A helical protein surface that mixes hydrocarbon with charge sets a binder two tasks: covering the nonpolar side chains, and leaving the charged ones beside them with either water or a partner. The target here, a plasmid stabilization system protein, presents such a surface, with tryptophan, leucine and isoleucine lying among arginines and aspartates. The binder is a nanobody. All structures and outcomes described here are computed, not measured by experiment.

Target sequence: MTGYDFHPEARFDLDEIWEFIRADNLDAADRMIAEILSRIRALVPFPGQGHRRPDLTSRPLRFILVREYLIAYAPDEKPLWVVAVMHGRRSPRVMAAILRSREGRA

Starting nanobody: QLQLVESGGGLVQAGGSMRLSCAASGFAEIVTMGWHRQAPGKQRELVAKIVLWMEYYDDSVKGRFTISRDNTKNTVYLQMNSLKVEDTAVYYCAALVIGGNRIPDYWGQGTQVTVSS

Predicted starting complex, target first:
Amino acid sequence: MTGYDFHPEARFDLDEIWEFIRADNLDAADRMIAEILSRIRALVPFPGQGHRRPDLTSRPLRFILVREYLIAYAPDEKPLWVVAVMHGRRSPRVMAAILRSREGRA
Amino acid sequence: QLQLVESGGGLVQAGGSMRLSCAASGFAEIVTMGWHRQAPGKQRELVAKIVLWMEYYDDSVKGRFTISRDNTKNTVYLQMNSLKVEDTAVYYCAALVIGGNRIPDYWGQGTQVTVSS
């Protein structure tokens, strides 16, 4: 029982990150996933820790950066709801489109 | 403090099957669990692991070994089929966990698997 959970598409985000890194280094892939999860776990007791991004969404989401990955989450959901894990170099327009596509619990 | 306890090893004839278990006890958020093996005079090598919901297998065991997880017991299993003499090794359970600002590894004591011809 971790106090957080993932949108199904955010699970695929993690799959893609892991697969991309492990082509070069399996241990680095594992540790990137672990680092992302560690930062998300730290949000559970303090969900207001992230920042709002009104340029990306009008939804009540907050954002944290873990290395080059931007993590979008809903701080008021129980369990804490992770909506997306996106590469931070994506354009705001692309990131906004991703977030719009994930408005429900699918 | 996390502890990993392997069980299920022993002697088996080539072509046979064996199932290893690794039970994790203690409070930890486990990111990966899996199996490494070390034959005499060789370096320890990865056999199989589960990362969240993703499975990974070394090429030498694909199609013969299956890793599985029982989240209710915090236990991982390695089903080993079509065993070969070269599978003889000490098999170690390993886990990567989240602990504060660290991501430490934990290892079991190992269990011997011996495959006779």
């Amino acid at each position: 029982m971790t106090g957080y959970d993932f949108h199904p598409e955010a699970r695929f985000d993690l799959d893609e990150i892991w697969e991309f890194i492990r082509a070069d280094n399996l241990d680095a892939a594992d540790r990137m996933i672990a680092e992302i999860l560690s930062r998300i776990r730290a949000l559970v007791p303090f969900p207001g820790q992230g920042h709002r991004r009104p340029d990306l969404t009008s939804r009540p989401l907050r954002f944290i950066l873990v290395r080059e990955y931007l993590i979008a989450y809903a701080p008021d959901e129980k369990p804490l709801w992770v909506v997306a894990v996106m590469h931070g170099r994506r354009s705001p327009r692309v990131m906004a489109a991703i977030l719009r596509s994930r408005e429900g619990r699918a | 403090q996390l502890q990993l306890v392997e069980s299920g090893g022993g002697l088996v004839q080539a072509g046979g099957s064996m199932r290893l278990s690794c039970a994790a006890s203690g409070f930890a958020e486990i990111v990966t669990m899996g199996w490494h093996r070390q034959a005499p005079g060789k370096q320890r090598e990865l056999v199989a692991k589960i990362v969240l919901w993703m499975e990974y297998y070394d090429d030498s065991v694909k199609g013969r070994f299956t890793i599985s997880r029982d989240n209710t017991k915090n236990t991982v299993y390695l089903q080993m089929n079509s065993l070969k003499v070269e599978d003889t090794a000490v098999y170690y359970c390993a886990a990567l966990v989240i602990g504060g600002n660290r991501i430490p590894d934990y290892w079991g004591q190992g269990t011997q698997v011996t495959v006779s011809s």

Residues are numbered sequentially along each chain, without an antibody numbering scheme. Every mutation is in the nanobody, and each mutant is made from and compared with the working design, the best one so far.

## Mutant 1: Val31Asn, Met54Ile and Leu96Asp

These mutations span all three binding loops. Val31 in CDR1 rests on target Ala34 and Leu37, Met54 in CDR2 on target Asp15 and Trp18, and Leu96 in CDR3 on target Asp30 and Arg31. Introducing the three together is predicted to lower binding sharply, and the starting design stays.

No reliable complex emerges. Polar groups replacing hydrocarbon, including a carboxylate near target Asp30, are plausible causes, but the effects cannot be separated.

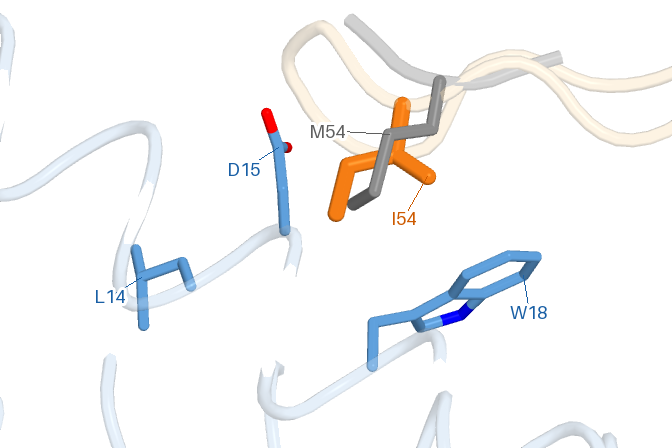
Met54Ile beside target Leu14, Asp15 and Trp18, with the old side chain gray, the new one orange and target residues blue. Dashes in these pictures mark polar contacts in a single prediction; only those that persist from model to model count as bonds in the text.

## Mutant 2: Thr32Arg

Thr32 in CDR1 lies against target Asp30, and arginine puts a positive charge at this position. The Thr32Arg mutant looks like a large step backward in the prediction and is dropped.

The model cannot place it with confidence. Arginine may simply be too long for the space, despite its complementary charge.

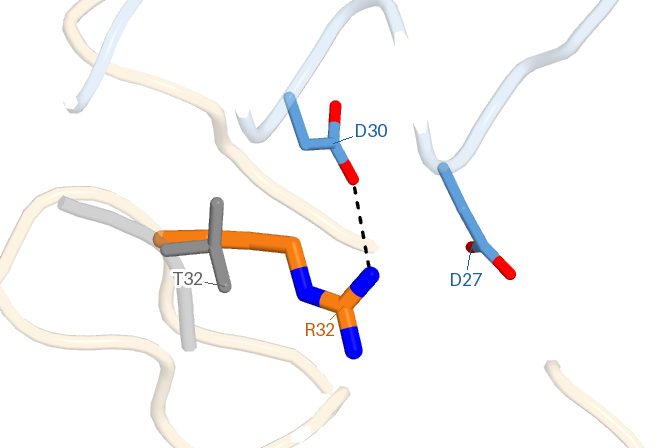
Thr32Arg with target Asp27 and Asp30.

## Mutant 3: Leu52Val

Leu52 in CDR2 touches target Ile33 and Leu37. The modeled complex suggests that shortening it to valine leaves binding about the same, so leucine stays.

Valine only grazes those two residues, which implies that close packing from this position contributes little.

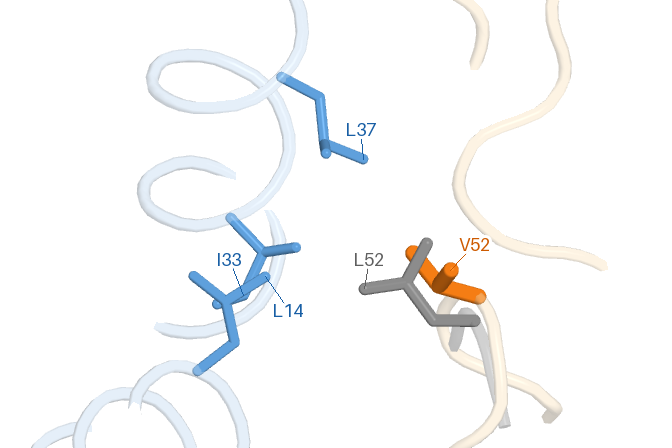
Leu52Val with target Leu14, Ile33 and Leu37.

## Mutant 4: Thr32Val

This mutation exchanges the hydroxyl of Thr32, the CDR1 neighbor of target Asp30, for a methyl group. Introducing Thr32Val is predicted to raise binding, and it enters the working design.

Valine still meets target Asp30, while binder Lys49, Val51 and Ile98 gain contacts with target Leu26, Ile33 and Ala34, respectively. A nonpolar group of nearly the same shape is probably easier to bury and may let the surrounding residues settle closer.

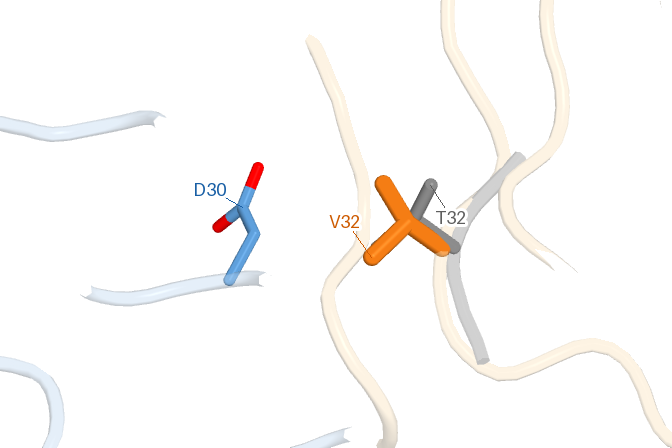
Thr32Val with target Asp30.

## Mutant 5: Val31Leu and Ile98Trp

Two hydrophobic residues grow. Val31 in CDR1 covers target Ala34 and Leu37, while Ile98 in CDR3 touches those two and target Ser38 and Arg41. In the calculation, this mutant looks like a major setback, and neither mutation is kept.

Leu31 loses target Leu37, and Trp98 loses target Ala34. The hydrogen bond from binder Glu29 to target Tyr4 also disappears. Extra bulk at either position, or both, may push the surfaces out of register.

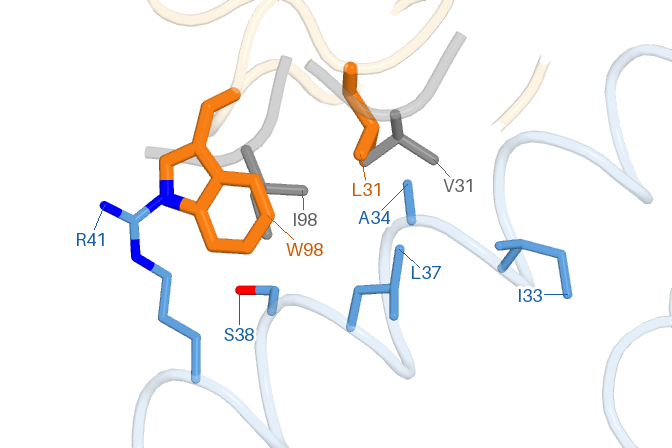
Ile98Trp and Val31Leu with target Ile33, Ala34, Leu37, Ser38 and Arg41.

## Mutant 6: Ile98Gln

Here an amide replaces the hydrocarbon that Ile98 lays across target Ala34, Leu37, Ser38 and Arg41. The modeled complex suggests that this loosens binding greatly, so isoleucine remains.

Glutamine forms hydrogen bonds to target Ser38 and Arg41 but leaves Ala34 and Leu37, and binder Ile103 loses its backbone hydrogen bond to target Arg31. The new bonds, which must compete with water, apparently fail to repay these losses.

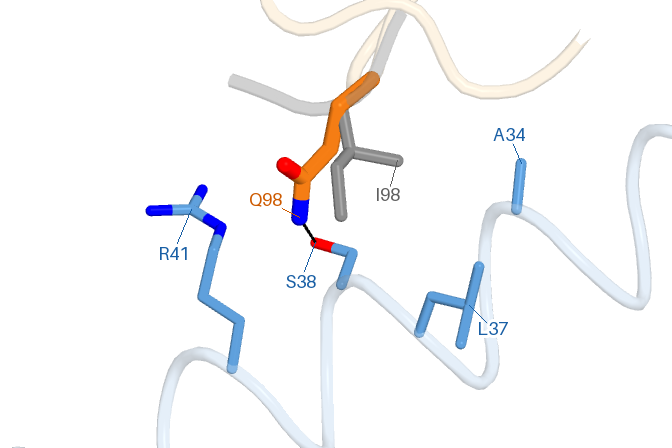
Ile98Gln with target Ala34, Leu37, Ser38 and Arg41.

## Mutant 7: Leu52Val alongside Val32

Leu52, still against target Ile33 and Leu37, is shortened again, now in a nanobody carrying Val32. Introducing Leu52Val is expected to leave binding essentially intact, and the working design is unchanged.

Once more valine makes only glancing contact with the pair, supporting the view that leucine's extra reach is dispensable.

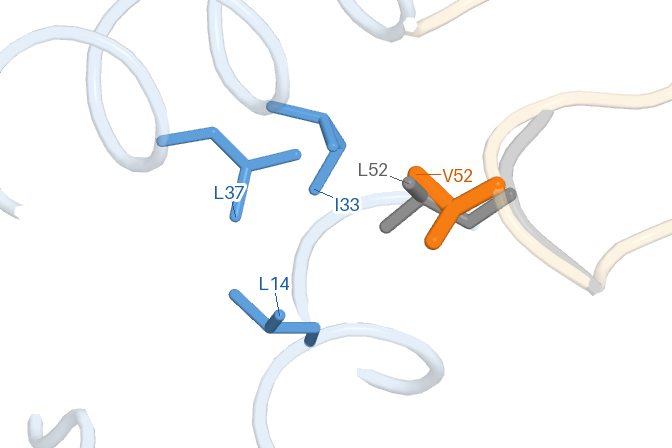
Leu52Val near target Leu14, Ile33 and Leu37.

## Mutant 8: Lys49Leu

Lys49 in CDR2 leans on target Leu26 and forms a salt bridge with target Asp30. As modeled, the Lys49Leu mutant looks like a step backward, and lysine is retained.

Leucine preserves the contact with target Leu26, and binder Leu46 joins it, but the salt bridge is gone. The charge pair seems to be worth more than the added nonpolar contact.

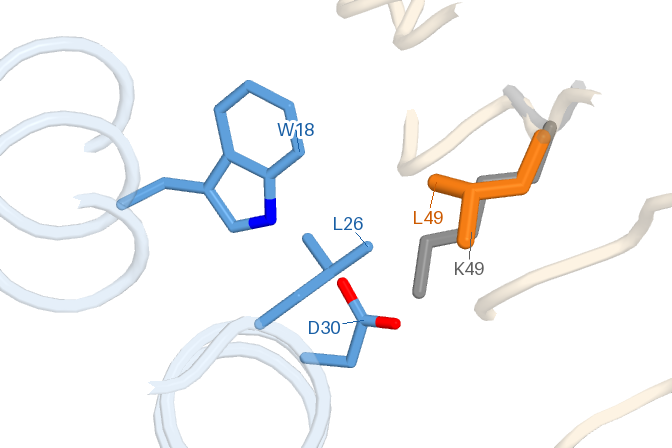
Lys49Leu with target Trp18, Leu26 and Asp30.

## Mutant 9: Ala28Gly and Tyr56Phe

Ala28 in CDR1 has no persistent partner, whereas Tyr56 in CDR2 lies against target Trp18, Arg22 and Leu26. The modeled complex suggests that the two mutations tighten binding, and both are carried forward.

Phe56 holds target Trp18 and Leu26, and Gly28 remains without steady contact. Binder Lys49 gains a salt bridge to target Asp27, and binder Leu96 reaches target Ala34. Removing the hydroxyl may ease burial of the ring, or glycine may relax CDR1; neither change is tested alone.

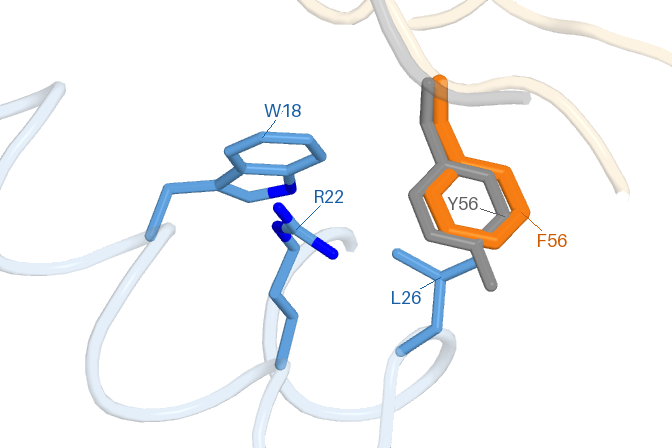
Tyr56Phe with target Trp18, Arg22 and Leu26.

## Mutant 10: Leu52Val, Met54Leu and Glu55Pro

All three lie in CDR2. Leu52 meets target Ile33 and Leu37, Met54 meets target Asp15 and Trp18, and Glu55 just brushes that tryptophan. Introducing the set is predicted to raise binding, and all three join the working design.

Val52 touches target Leu37, Leu54 touches target Trp18, and Pro55 has no lasting contact. Binder Trp53 gains target Phe6, although binder Lys49 gives up its bridge to target Asp27. Proline may stiffen the loop in a useful shape, but the gain can be assigned only to the combination.

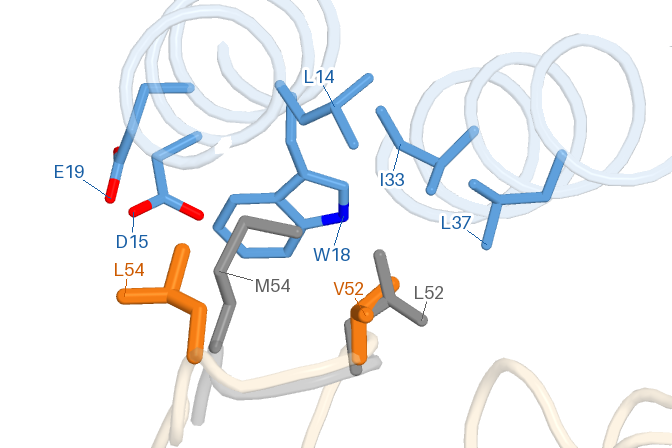
Met54Leu and Leu52Val with target Leu14, Asp15, Trp18, Glu19, Ile33 and Leu37.

## Mutant 11: Trp53Met

Trp53 in CDR2 now spans target Phe6, Arg11 and Leu14. The Trp53Met mutant looks far weaker in the prediction and is set aside.

Methionine touches target Arg11 and Phe12 instead, and several contacts elsewhere lapse, including that of binder Val52 with target Leu37. A thin, flexible chain probably cannot replace the broad, rigid face of an indole.

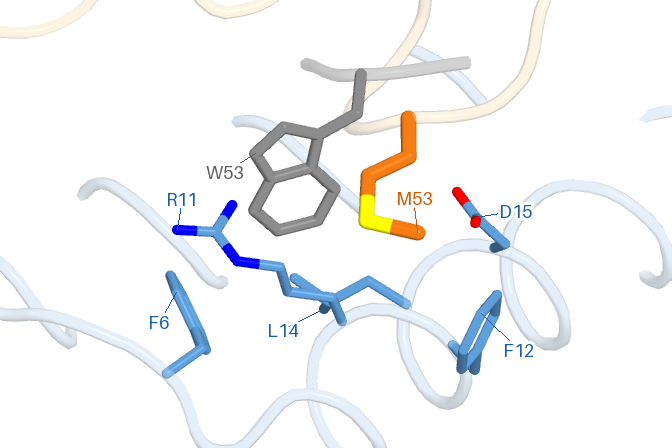
Trp53Met with target Phe6, Arg11, Phe12, Leu14 and Asp15.

## Mutant 12: Val51Thr

Val51 in CDR2 sits against target Trp18 and Ile33, and threonine swaps one of its methyls for a hydroxyl. The modeled complex suggests that this loosens binding severely, so valine stays.

Threonine retains only target Trp18, while binder Val52 and Trp53 lose target Leu37 and Phe6, respectively. A hydroxyl is likely costly to bury among these nonpolar groups, and the disturbance seems to spread along the loop.

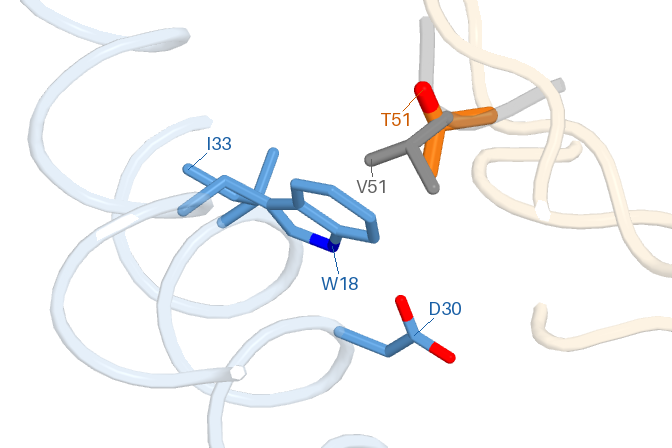
Val51Thr with target Trp18, Asp30 and Ile33.

## Mutant 13: Trp53Phe

A smaller aromatic ring replaces the CDR2 indole that contacts target Phe6, Arg11 and Leu14. Introducing Trp53Phe is predicted to lower binding steeply, and tryptophan is kept.

Phenylalanine reaches only target Arg11. Taken with the methionine result, this suggests that the site needs tryptophan's full size, beyond mere hydrophobic or aromatic character.

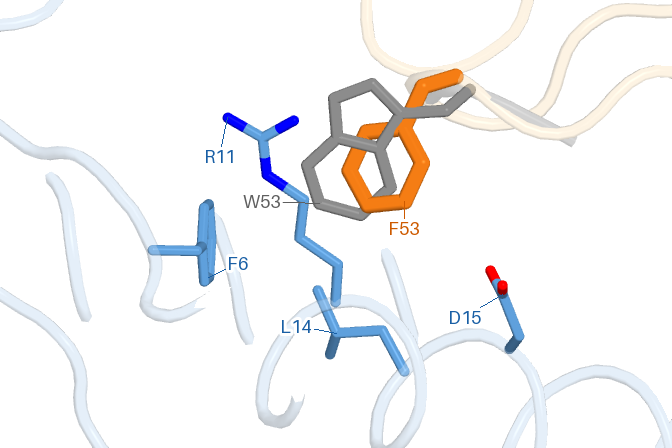
Trp53Phe with target Phe6, Arg11, Leu14 and Asp15.

## Mutant 14: Val52Phe

Val52 in CDR2, which touches only target Leu37, gives way to an aromatic ring. By calculation, the Val52Phe mutant looks like a step backward and is not adopted.

Phenylalanine reaches target Phe6, Leu14 and Leu37, but binder Trp53 loses its hold on Leu14. The ring may compete with the tryptophan for space that valine and leucine leave free.

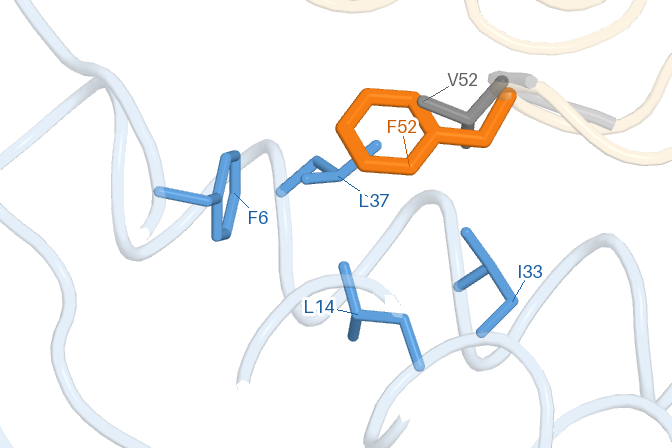
Val52Phe with target Phe6, Leu14, Ile33 and Leu37.

## Mutant 15: Lys49Leu and Ile103Leu

Lys49 in CDR2 pairs with target Asp30 and touches target Leu26. Ile103 in CDR3 rests on target Ala34 and Glu35, its backbone hydrogen-bonded to target Arg31. Modeling suggests that changing both to leucine loosens binding drastically, and the working design stands.

There is no dependable structure to inspect. Losing the salt bridge probably contributes, as it seems to in Mutant 8, but the share due to Ile103Leu is unknown.

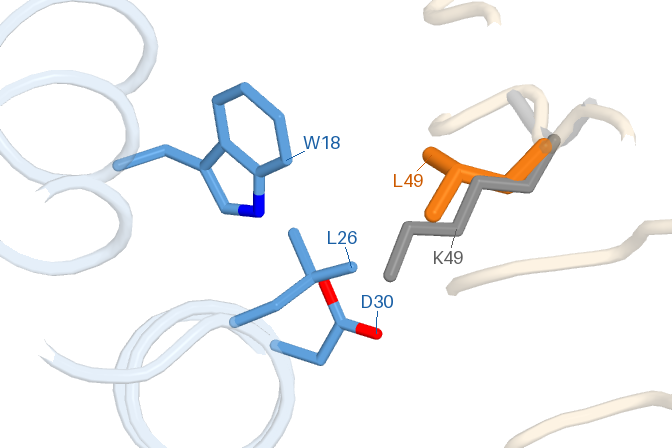
Lys49Leu, laid onto the earlier design's pose, with target Trp18, Leu26 and Asp30.

## Mutant 16: Gly100Gln

Gly100 in CDR3 makes only faint contact with target Ser38. Introducing glutamine is expected to lower binding, so glycine remains.

Gln100 finds no steady partner. Binder Ile98 gains a backbone hydrogen bond to target Arg41, while binder Leu96 loses target Ala34. These contacts do not clearly explain the result; the loop may need glycine's conformational freedom.

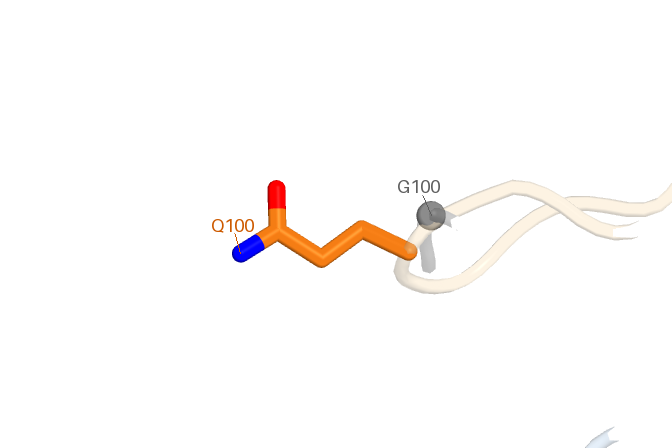
Gly100Gln, with no target residue near enough to be drawn.

## Mutant 17: Glu29Arg, Leu96His and Asp105Asn

Glu29 in CDR1 touches target Thr2, hydrogen-bonds to target Tyr4 and pairs with target Arg41. In CDR3, Leu96 covers target Asp30, Arg31 and Ala34, and Asp105 pairs with that same Arg31. This mutant looks like a severe loss in predicted binding and is discarded.

The model settles on no trustworthy arrangement. Removing two acidic partners of target arginines is a likely cause, although no mutation is isolated.

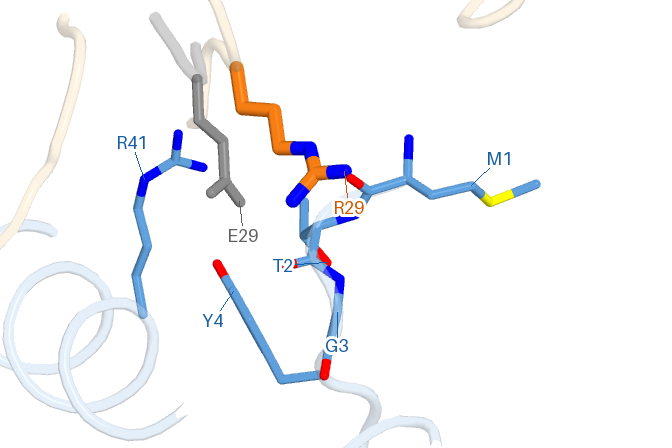
Glu29Arg, laid onto the earlier design's pose, with target Met1, Thr2, Gly3, Tyr4 and Arg41.

## Mutant 18: Phe56Tyr and Asp105Arg

Phe56 in CDR2, against target Trp18, Arg22 and Leu26, regains its hydroxyl, while Asp105 in CDR3, the partner of target Arg31, reverses charge. The modeled complex suggests much looser binding, and neither change is kept.

Tyr56 preserves all three contacts. Arg105 bridges to target Asp27 but lies close to the positive target Arg31. Repulsion in place of attraction is the likelier explanation, though tyrosine may add to the loss.

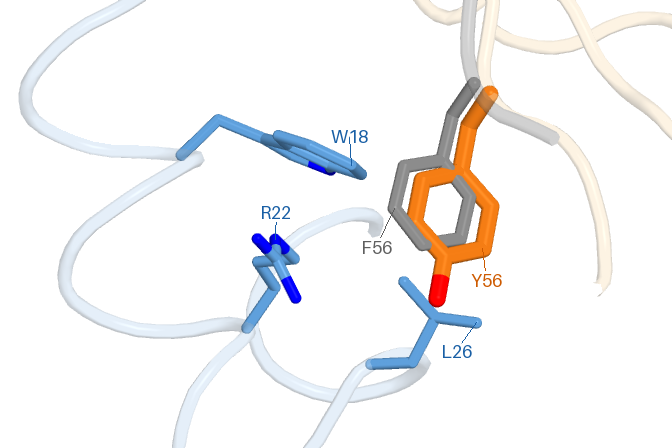
Phe56Tyr with target Trp18, Arg22 and Leu26.

## Mutant 19: Val32Tyr and Phe56Tyr

Tyrosines replace Val32 in CDR1, beside target Asp30, and Phe56 in CDR2, beside target Trp18, Arg22 and Leu26. Introducing both is predicted to lower binding greatly, leaving the working design unchanged.

Tyr32 still meets target Asp30, but Tyr56 loses target Leu26, and binder Val51, Val52 and Leu96 each lose a nonpolar contact. Crowding at position 32 would fit the earlier arginine result, although both mutations may contribute.

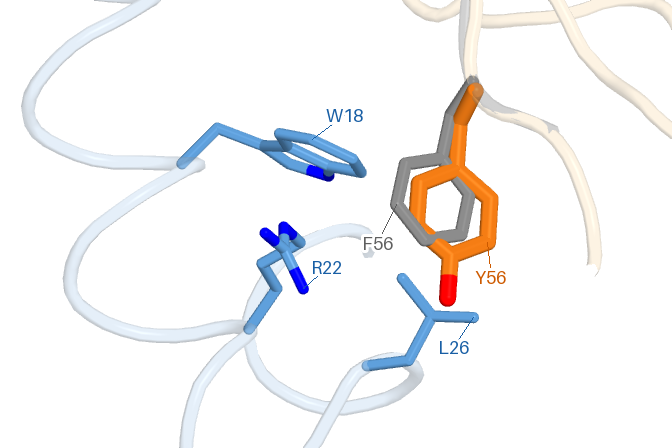
Phe56Tyr near target Trp18, Arg22 and Leu26.

## What the target asks of a binder

The best design is Mutant 10, which carries Ala28Gly, Thr32Val, Leu52Val, Met54Leu, Glu55Pro and Tyr56Phe. Its interface is modeled with confidence, and its predicted binding is far better than that of the starting nanobody.

Final sequence: QLQLVESGGGLVQAGGSMRLSCAASGFGEIVVMGWHRQAPGKQRELVAKIVVWLPFYDDSVKGRFTISRDNTKNTVYLQMNSLKVEDTAVYYCAALVIGGNRIPDYWGQGTQVTVSS

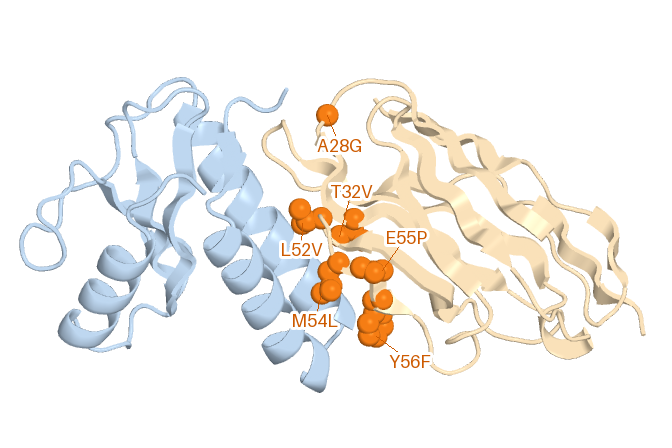
The whole final complex, with the target pale blue, the binder pale orange and side chains that differ from the start as orange spheres.

The predictions favor a closely fitted nonpolar core. On the binder, this means tryptophan at 53 across target Phe6, Arg11 and Leu14, valine at 51 against target Trp18 and Ile33, and isoleucine at 98 over target Ala34 and Leu37. Position 32 does best with compact valine, position 52 accepts valine or leucine, and position 100 prefers glycine to glutamine. Binder Val31, Leu54, Phe56, Leu96 and Ile103 complete the packing, though they are tested only in combinations.

The predictions also favor complementary charges around that core: binder Lys49 with target Asp30 and, on less direct evidence, binder Glu29 and Asp105 with target Arg41 and Arg31, respectively. They disfavor breaking those pairs, placing polar groups at 51 or 98, shrinking the tryptophan at 53, and putting bulky side chains at 32 or 52, even when the replacement makes new contacts of its own.